Mutations in a minibinder designed against a DUF1492 domain-containing protein

The target was a DUF1492 domain-containing protein from Lachnospiraceae.

Target sequence: MLNHITTNQCRMLLQEANFIKKQYPKRIKEFQEILKEDRSLIEMSVDISAKISTNTGGHTGEIKDLENERIKNQILIRNLKTEILYMDNRLLQIKILENMMIRLKSMQVQCIEQTYFERKKPLQICQKLYISRSAYYRYLNKGIEELTKLYNQNIVSDAETENEEK

Starting binder sequence: MKKYTIEELMQMVEDLDAAELRSFSERMSLSSLVSELVKSSKEVTPELIELGDAFGDVLEKMLKEQQ

Predicted complex (target, then binder):
Amino acid sequence: MLNHITTNQCRMLLQEANFIKKQYPKRIKEFQEILKEDRSLIEMSVDISAKISTNTGGHTGEIKDLENERIKNQILIRNLKTEILYMDNRLLQIKILENMMIRLKSMQVQCIEQTYFERKKPLQICQKLYISRSAYYRYLNKGIEELTKLYNQNIVSDAETENEEK
Amino acid sequence: MKKYTIEELMQMVEDLDAAELRSFSERMSLSSLVSELVKSSKEVTPELIELGDAFGDVLEKMLKEQQ
Repeated sequence: MLNHITTNQCRMLLQEANFIKKQYPKRIKEFQEILKEDRSLIEMSVDISAKISTNTGGHTGEIKDLENERIKNQILIRNLKTEILYMDNRLLQIKILENMMIRLKSMQVQCIEQTYFERKKPLQICQKLYISRSAYYRYLNKGIEELTKLYNQNIVSDAETENEEK
Repeated sequence: MKKYTIEELMQMVEDLDAAELRSFSERMSLSSLVSELVKSSKEVTPELIELGDAFGDVLEKMLKEQQ
């Protein structure tokens, strides 16, 4: 379920879209690795418990070390899971914005793409598109305003949206 | 890569919590720093747990505000 966005939030989503897309698979891989490490720690805890049952001495330090490592892993698991969920939502918002861009005027699209996705400086964009700086900012700002409006019109209010994913 | 103390990272977490608008890249940079400190710590001190919990709370707050 998605909320309405402001023009500033729209700018931030566009500005950060490529970075989020790049980070997402890295965070997924890191999360999978930490979960694997946590399962390994659980297995070591079982092995130590078996040694205690056979009266093998000197296990207090091993138990403490494993507890410490598990505490560290739980911190990482919680934080990384929350970050991945955050990125899921952002990537959905970005996809909607990209879909709505087809409805903008051609010059608005070109200014948005070159500014946010290609990271060109305003002078380069003006030279390539044969427009003044004032026209560039006008196209860009009106494009963002229209894109924000289209985004908000495209999503349904919370009361009308079914969130079947969770 | 600059190494930060727990106290420095806690201040950065508090600053993030207070900000109305923070970029995703700034948050991910802080996330990487906190993760690195947690992974590299030989001892689990109360300060380390407090840092991890404080950052986790800020992340969950930001997730809820997004929804």

All structures and binding outcomes described here were computed, not measured.

The first binder mutant, S23E/S32P/D57R/Q66E, ranked worse than the starting design, which served as the reference. Binder Arg57 lost the salt bridge to target Arg78, and Pro32, a poor fit for a helix, lost the hydrogen bond to target Arg27. Binder Glu66 traded hydrogen bonds with target Tyr86 and Asn89 for a salt bridge to Arg90. Binder Glu23 bonded to target Gln15 but sat near the like-charged Glu16.

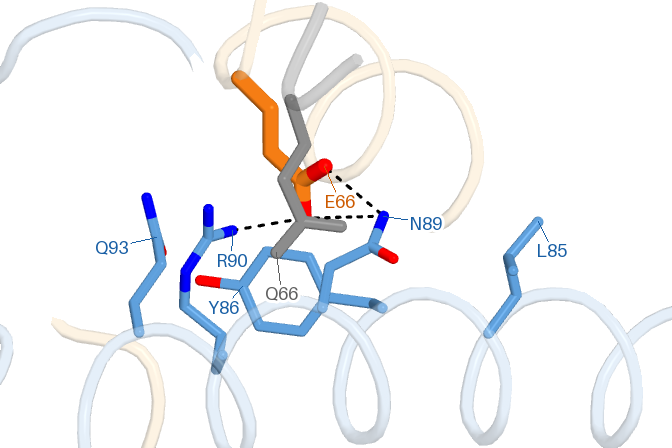
Q66E beside target Tyr86, Asn89 and Arg90, with the old side chain gray, the new one orange and target residues blue. Only one of the repeated predictions is pictured each time, with dashes for its possible hydrogen bonds; some don't hold up in repeat predictions, and the text doesn't count them.

L59F/L63F/E65D was predicted to weaken binding. In the binder's third helix, Phe59 lost contact with target Asn79, and Phe63 shifted from target Thr82 toward Asn89, which no longer bonded to binder Gln66. The rings may have fitted less well than the leucines. Binder position 65 made no steady contact in either form.

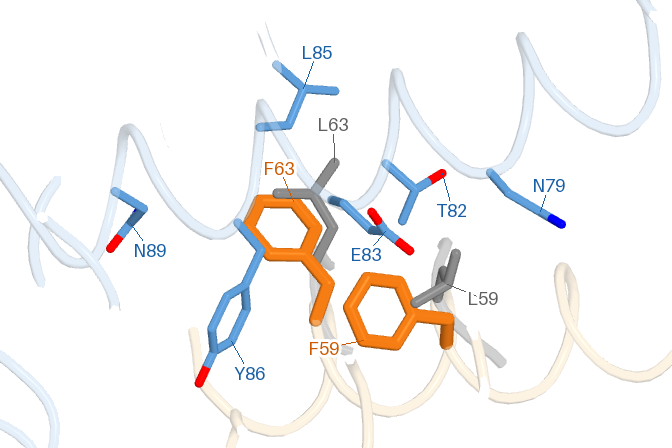
L63F and L59F with target Asn79, Thr82, Leu85, Tyr86 and Asn89.

With K39D/F55D/L63E, the modelled interface deteriorated sharply, and no reliable binding arrangement emerged. In the reference, binder Lys39 paired with target Glu30, Leu63 lay against target Thr82, Leu85 and Tyr86, and Phe55 only grazed the target. Reversing one charge and replacing two hydrophobic side chains with acids could each have contributed.

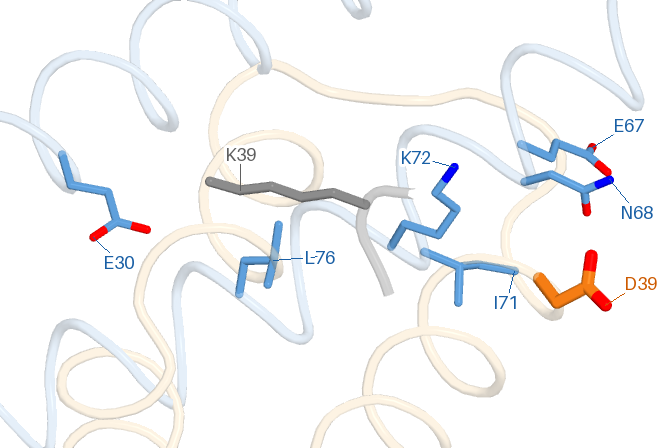
K39D laid onto the earlier design's pose, near target Glu30, Lys72 and Leu76.

R22H/S25E/M28Y was predicted to strengthen binding and became the reference. In the binder's second helix, Glu25 stayed against target Phe19 and added a salt bridge to Arg119. Binder Tyr28 kept the methionine's contacts with target Phe19 and Arg27, left Glu83, and gained hydrogen bonds to Gln23 and Arg27. Binder position 22 remained marginal, so the new polar contacts were the likelier source of the gain.

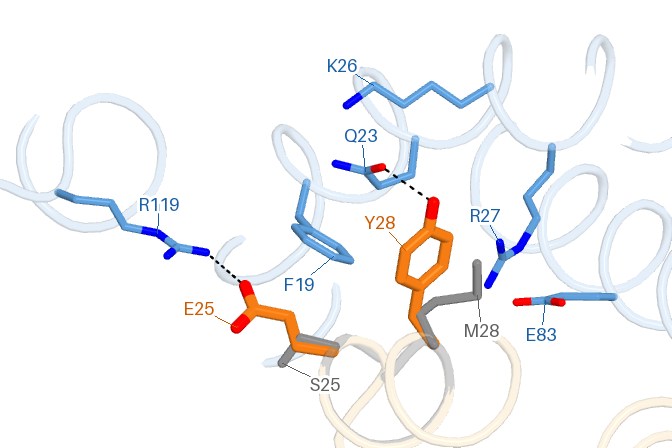
M28Y and S25E with target Phe19, Gln23, Arg27 and Arg119.

F24Y/Y28F/E43M/L59S left the ranking essentially unchanged. Binder Tyr24 gained a hydrogen bond to target Glu83, while Phe28 kept its packing but lost the bond to target Gln23. Binder Ser59 gave up target Asn79, which binder Phe55 picked up, and Met43 made no steady contact. Gains and losses may have cancelled.

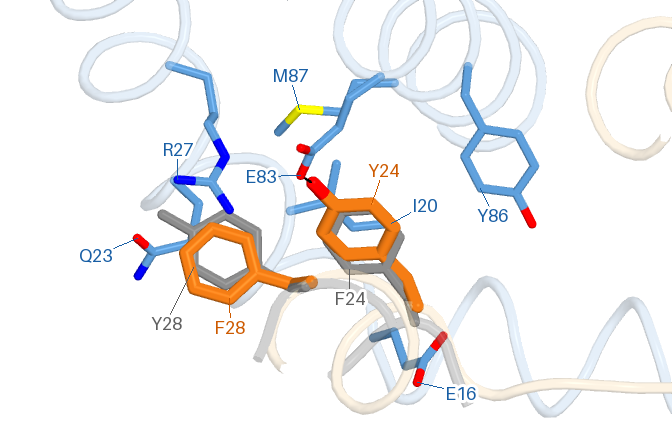
F24Y and Y28F with target Gln23, Arg27, Glu83 and Tyr86.

Predicted binding held about level with E25D/Y28Q/M62L. The shorter binder Asp25 lost the salt bridge to target Arg119. Binder Gln28 left target Phe19 but hydrogen-bonded to Gln23, Arg27 and Glu83, possibly compensating. Binder Leu62 lay against target Tyr86, as the methionine had.

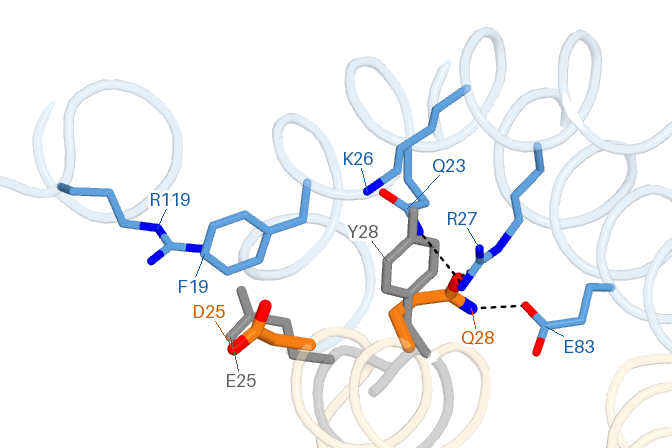
Y28Q and E25D with target Phe19, Gln23, Arg27, Glu83 and Arg119.

E25K/L48Q/E60N ranked far worse. Binder Lys25 placed a positive charge beside target Arg119, where the glutamate had formed a salt bridge. Binder Asn60 bonded to target Thr82 but lost the salt bridge to Arg78, while position 48 still only brushed target Ile75. Losing two charge pairs and adding a repulsion probably accounted for much of the decline.

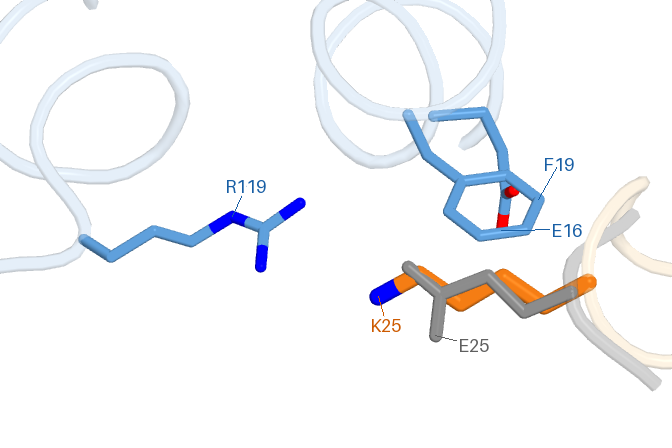
E25K with target Glu16, Phe19 and Arg119.

Y28D/K39L/L48Y/L59E was much less likely to bind, by the model. Binder Asp28 gained a salt bridge to target Arg27, but both it and Glu59 lay near target Glu83, probably crowding negative charge there. Binder Leu39 kept its contact with target Leu76 but lost the backbone hydrogen bond with Lys72. Binder Tyr48 remained peripheral.

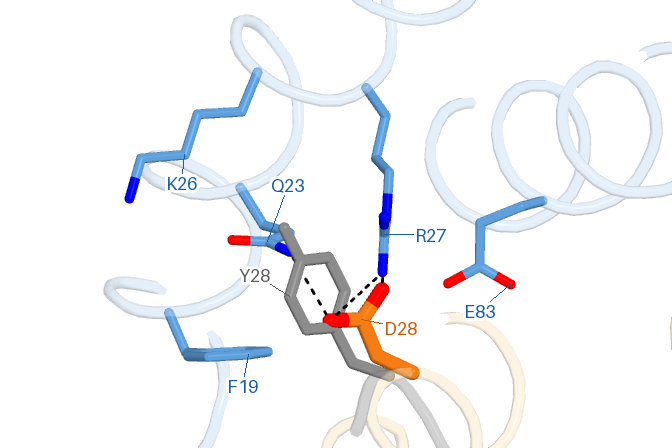
Y28D with target Gln23, Arg27 and Glu83.

E25A/E43M/L48H/D53E was predicted to destabilize the complex greatly. The binder shifted on the target, with Ala25 losing target Phe19 and Arg119, and Glu53 losing target Arg78 despite retaining its charge. Binder Met43 reached target Gln32, while His48 made no steady contact. The shift obscured which losses were causes and which were consequences.

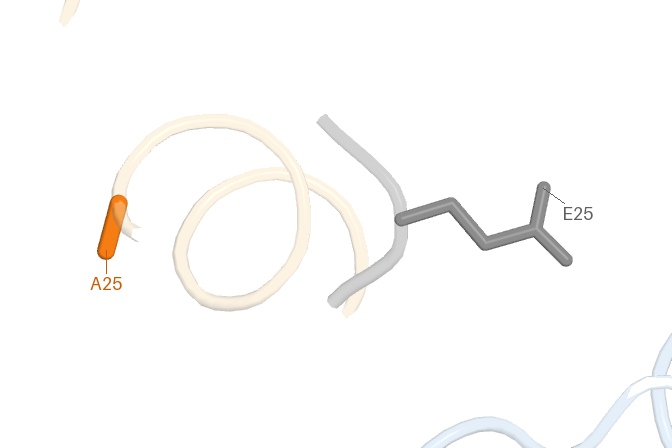
E25A, with the old binder laid onto the new pose and no target residue close enough to be drawn.

The modelled interface deteriorated with L21F/G52L/Q67L. Binder Phe21 lost the leucine's contact with target Met12, and Leu67 kept a backbone bond to target Asn3. Binder Leu52 packed against target Ile75 and Leu76, but binder Lys39 lost both Lys72 and Leu76 of the target, suggesting that the added bulk displaced existing contacts.

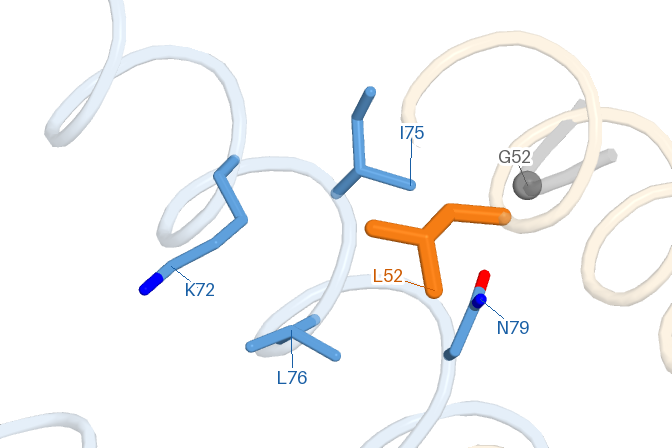
G52L with target Lys72, Ile75, Leu76 and Asn79.

F24G/R27M/S35I/E36N ranked better and was carried forward as the reference. Binder Ile35 packed against target Leu76 and Leu80, a hydrophobic patch the serine had scarcely reached. Binder Met27 added target Glu83 to its contact with Tyr86, while Asn36 made no steady contact. Binder Gly24 gave up extensive aromatic packing but kept its backbone bond to target Glu16. Removing the ring may have let the adjacent binder loop settle, since His22 and Ser23 gained hydrogen bonds to target Arg90 and Glu16, respectively. No single mutation could be credited.

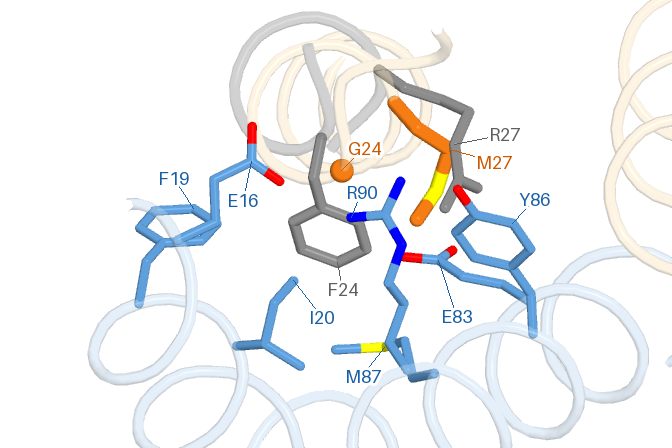
F24G and R27M with target Glu16, Phe19, Ile20, Glu83, Tyr86 and Met87.

E25S/M27P/Y28M/N36E was predicted to weaken binding. Binder Ser25 lost the salt bridge to target Arg119, and Met28 exchanged side-chain hydrogen bonds with target Gln23 and Arg27 for broader packing. Binder Pro27 lost target Glu83 and may have distorted the helix, as binder Ser23 and Gly24 both lost their bonds to target Glu16. Binder position 36 stayed out of contact.

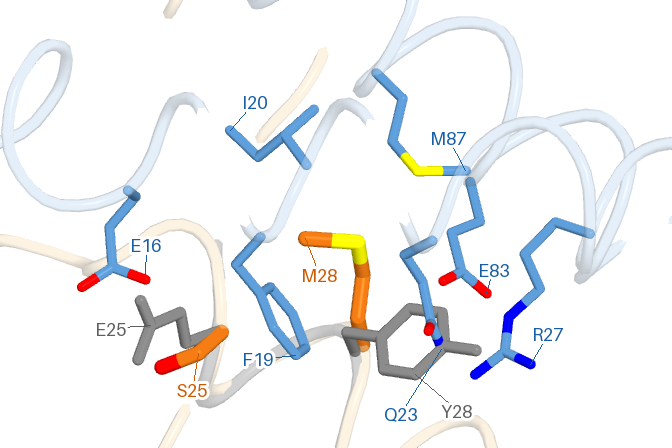
Y28M and E25S with target Glu16, Phe19, Gln23, Arg27 and Met87.

G24N/E25I/V44H/Q66V ranked far worse, and the model could not place it with confidence. In the reference, binder Gly24 and Glu25 had engaged target Glu16 and Arg119, Val44 had rested on target Asn68, Ile71 and Lys72, and Gln66 had bonded to target Asn3, Tyr86 and Asn89. Altering three separate anchor regions at once was probably too disruptive.

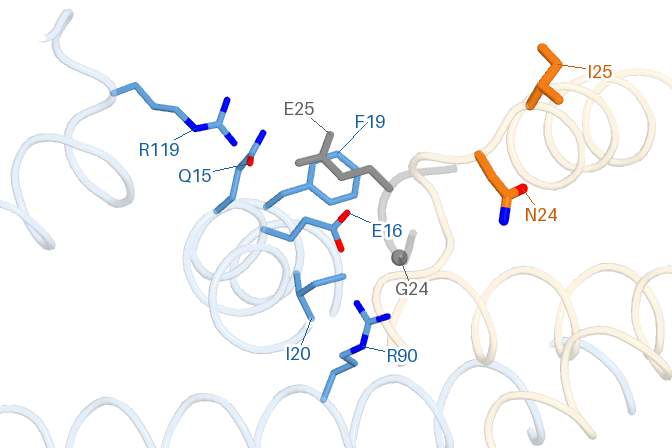
E25I and G24N laid onto the earlier design's pose, near target Glu16, Phe19 and Arg119.

For M27N/Y28D/V38W, the model predicted a large loss of stability in the complex. The binder moved, Asn27 lost target Glu83 and Tyr86, and Asp28 kept none of the tyrosine's contacts. Binder Trp38 added target Ile75 and hydrogen bonds with Lys72, but these apparently could not offset the losses earlier in the helix.

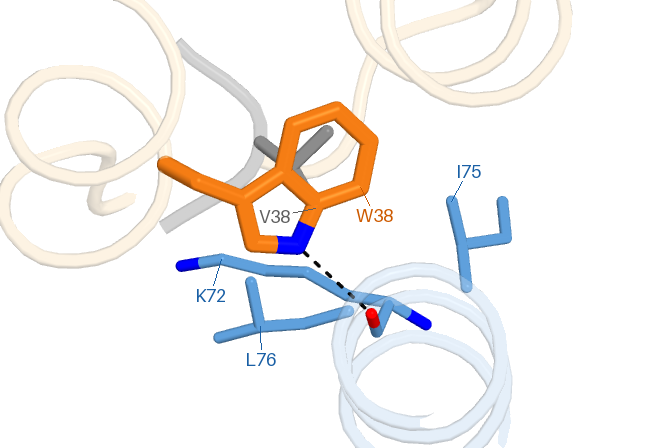
V38W with target Lys72, Ile75 and Leu76.

L21H/Y28K/V44T/G56Q was less likely to bind, by the model. Binder His21 lost target Gln9 and Met12, Lys28 lost the bonds its predecessor's side chain made to target Gln23 and Arg27, and Thr44 bonded to target Asn68 but left Lys72. These losses seemed to outweigh new hydrogen bonds from binder Gln56 to target Asn79 and Thr82.

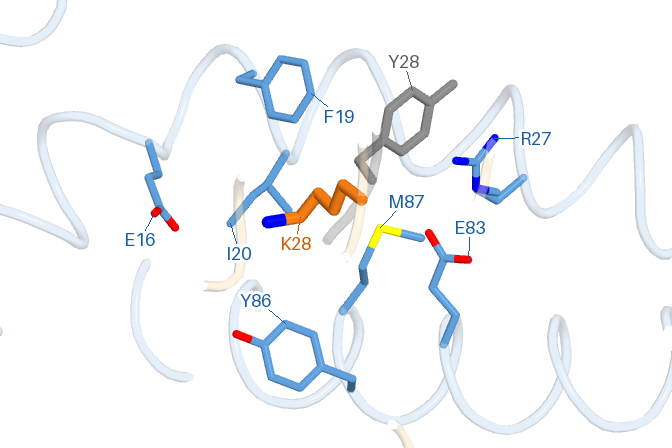
Y28K with target Phe19, Arg27, Glu83 and Met87.

E25F/V44Q/G56E/L63M also ranked worse. Binder Phe25 added packing on target Gln15 but lost Arg119, Gln44 bonded to target Asn68 but left Lys72, and Met63 preserved the leucine's contacts. Binder Glu56 lay against target Arg78, which lost its salt bridges to binder Asp57 and Glu60. As with Gln56, a side chain here may have disturbed the contacts around that arginine.

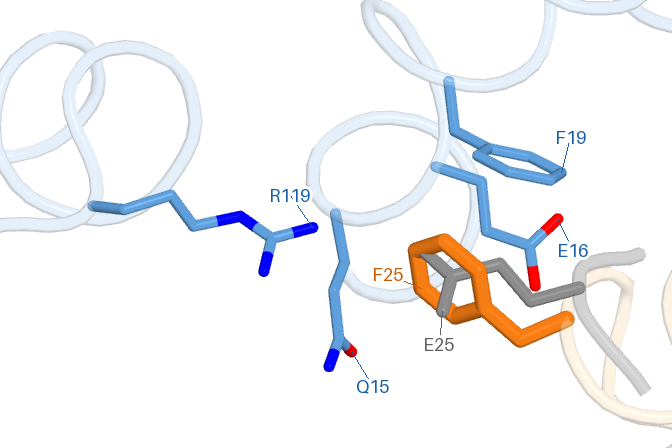
E25F with target Gln15, Glu16, Phe19 and Arg119.

Y28F/S32Y/L63K was predicted to destabilize the complex. Binder Phe28 packed more widely but had no hydroxyl to bond with target Gln23 and Arg27, and Tyr32 lost the serine's bond to that same arginine. Binder Lys63 still lay against target Leu85 and Tyr86, though Glu60 lost target Arg78. Because Y28F had appeared earlier in a neutral mutant, it could not be assigned the decline alone.

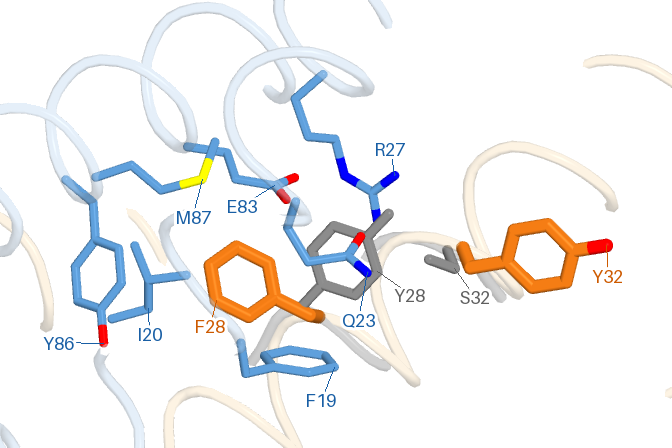
Y28F and S32Y with target Phe19, Gln23, Arg27 and Met87.

With M27Y/S32A/F55I, the modelled interface deteriorated severely. Binder Tyr27 lost target Tyr86, Ala32 could not hydrogen-bond to target Arg27, and Ile55 remained marginal. Binder Tyr28 gained packing, but the loop at binder positions 21 to 23 lost contacts with target Gln9, Arg90 and Glu16. These changes did not fully explain the size of the drop.

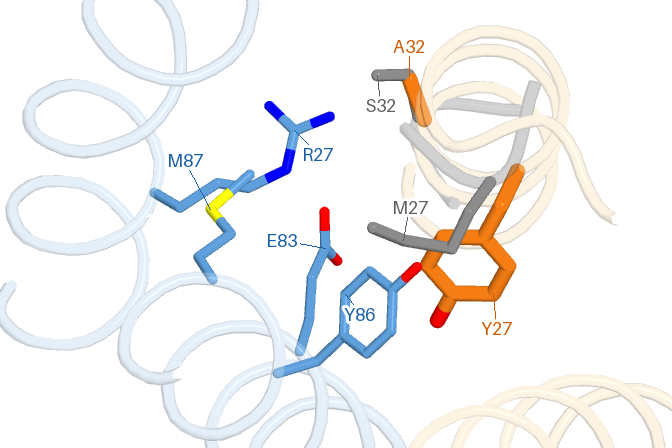
M27Y and S32A with target Arg27, Glu83, Tyr86 and Met87.

The best design combined R22H/S25E/M28Y with F24G/R27M/S35I/E36N. It ranked far better than the start, and its interface was predicted with confidence.

Final binder sequence: MKKYTIEELMQMVEDLDAAELHSGEEMYSLSSLVINLVKSSKEVTPELIELGDAFGDVLEKMLKEQQ

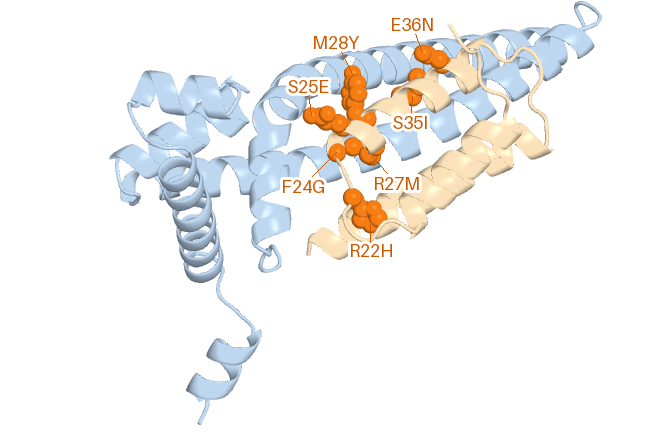
The final complex, with the target pale blue, the binder pale orange and side chains that differ from the start as orange spheres.

Because mutations were tested in groups, preferences at single positions remained inferences. In the binder's second helix, the predictions favored an acid at 25 long enough to reach target Arg119, and a hydrogen-bonding residue at 28 facing target Gln23 and Arg27, although Asp25 with Gln28 was tolerated, as was Phe28 in one setting. They also favored glycine at 24, methionine at 27 against target Glu83 and Tyr86, and serine at 32 beside target Arg27. Aliphatic side chains suited binder position 21 at target Met12, positions 35 and 38 at target Leu76, and position 44 at target Ile71.

In the third helix, the predictions favored acids at binder positions 53, 57 and 60 around target Arg78, leucines at 59 and 63 along the target surface from Asn79 to Tyr86, and glutamine at 66 bonded to target Tyr86 and Asn89. They disfavored positive charge beside target Arg119, added acids near target Glu83, prolines within the binder's second helix, and larger residues in place of binder Gly52 and Gly56, whose new contacts came with the loss of existing ones.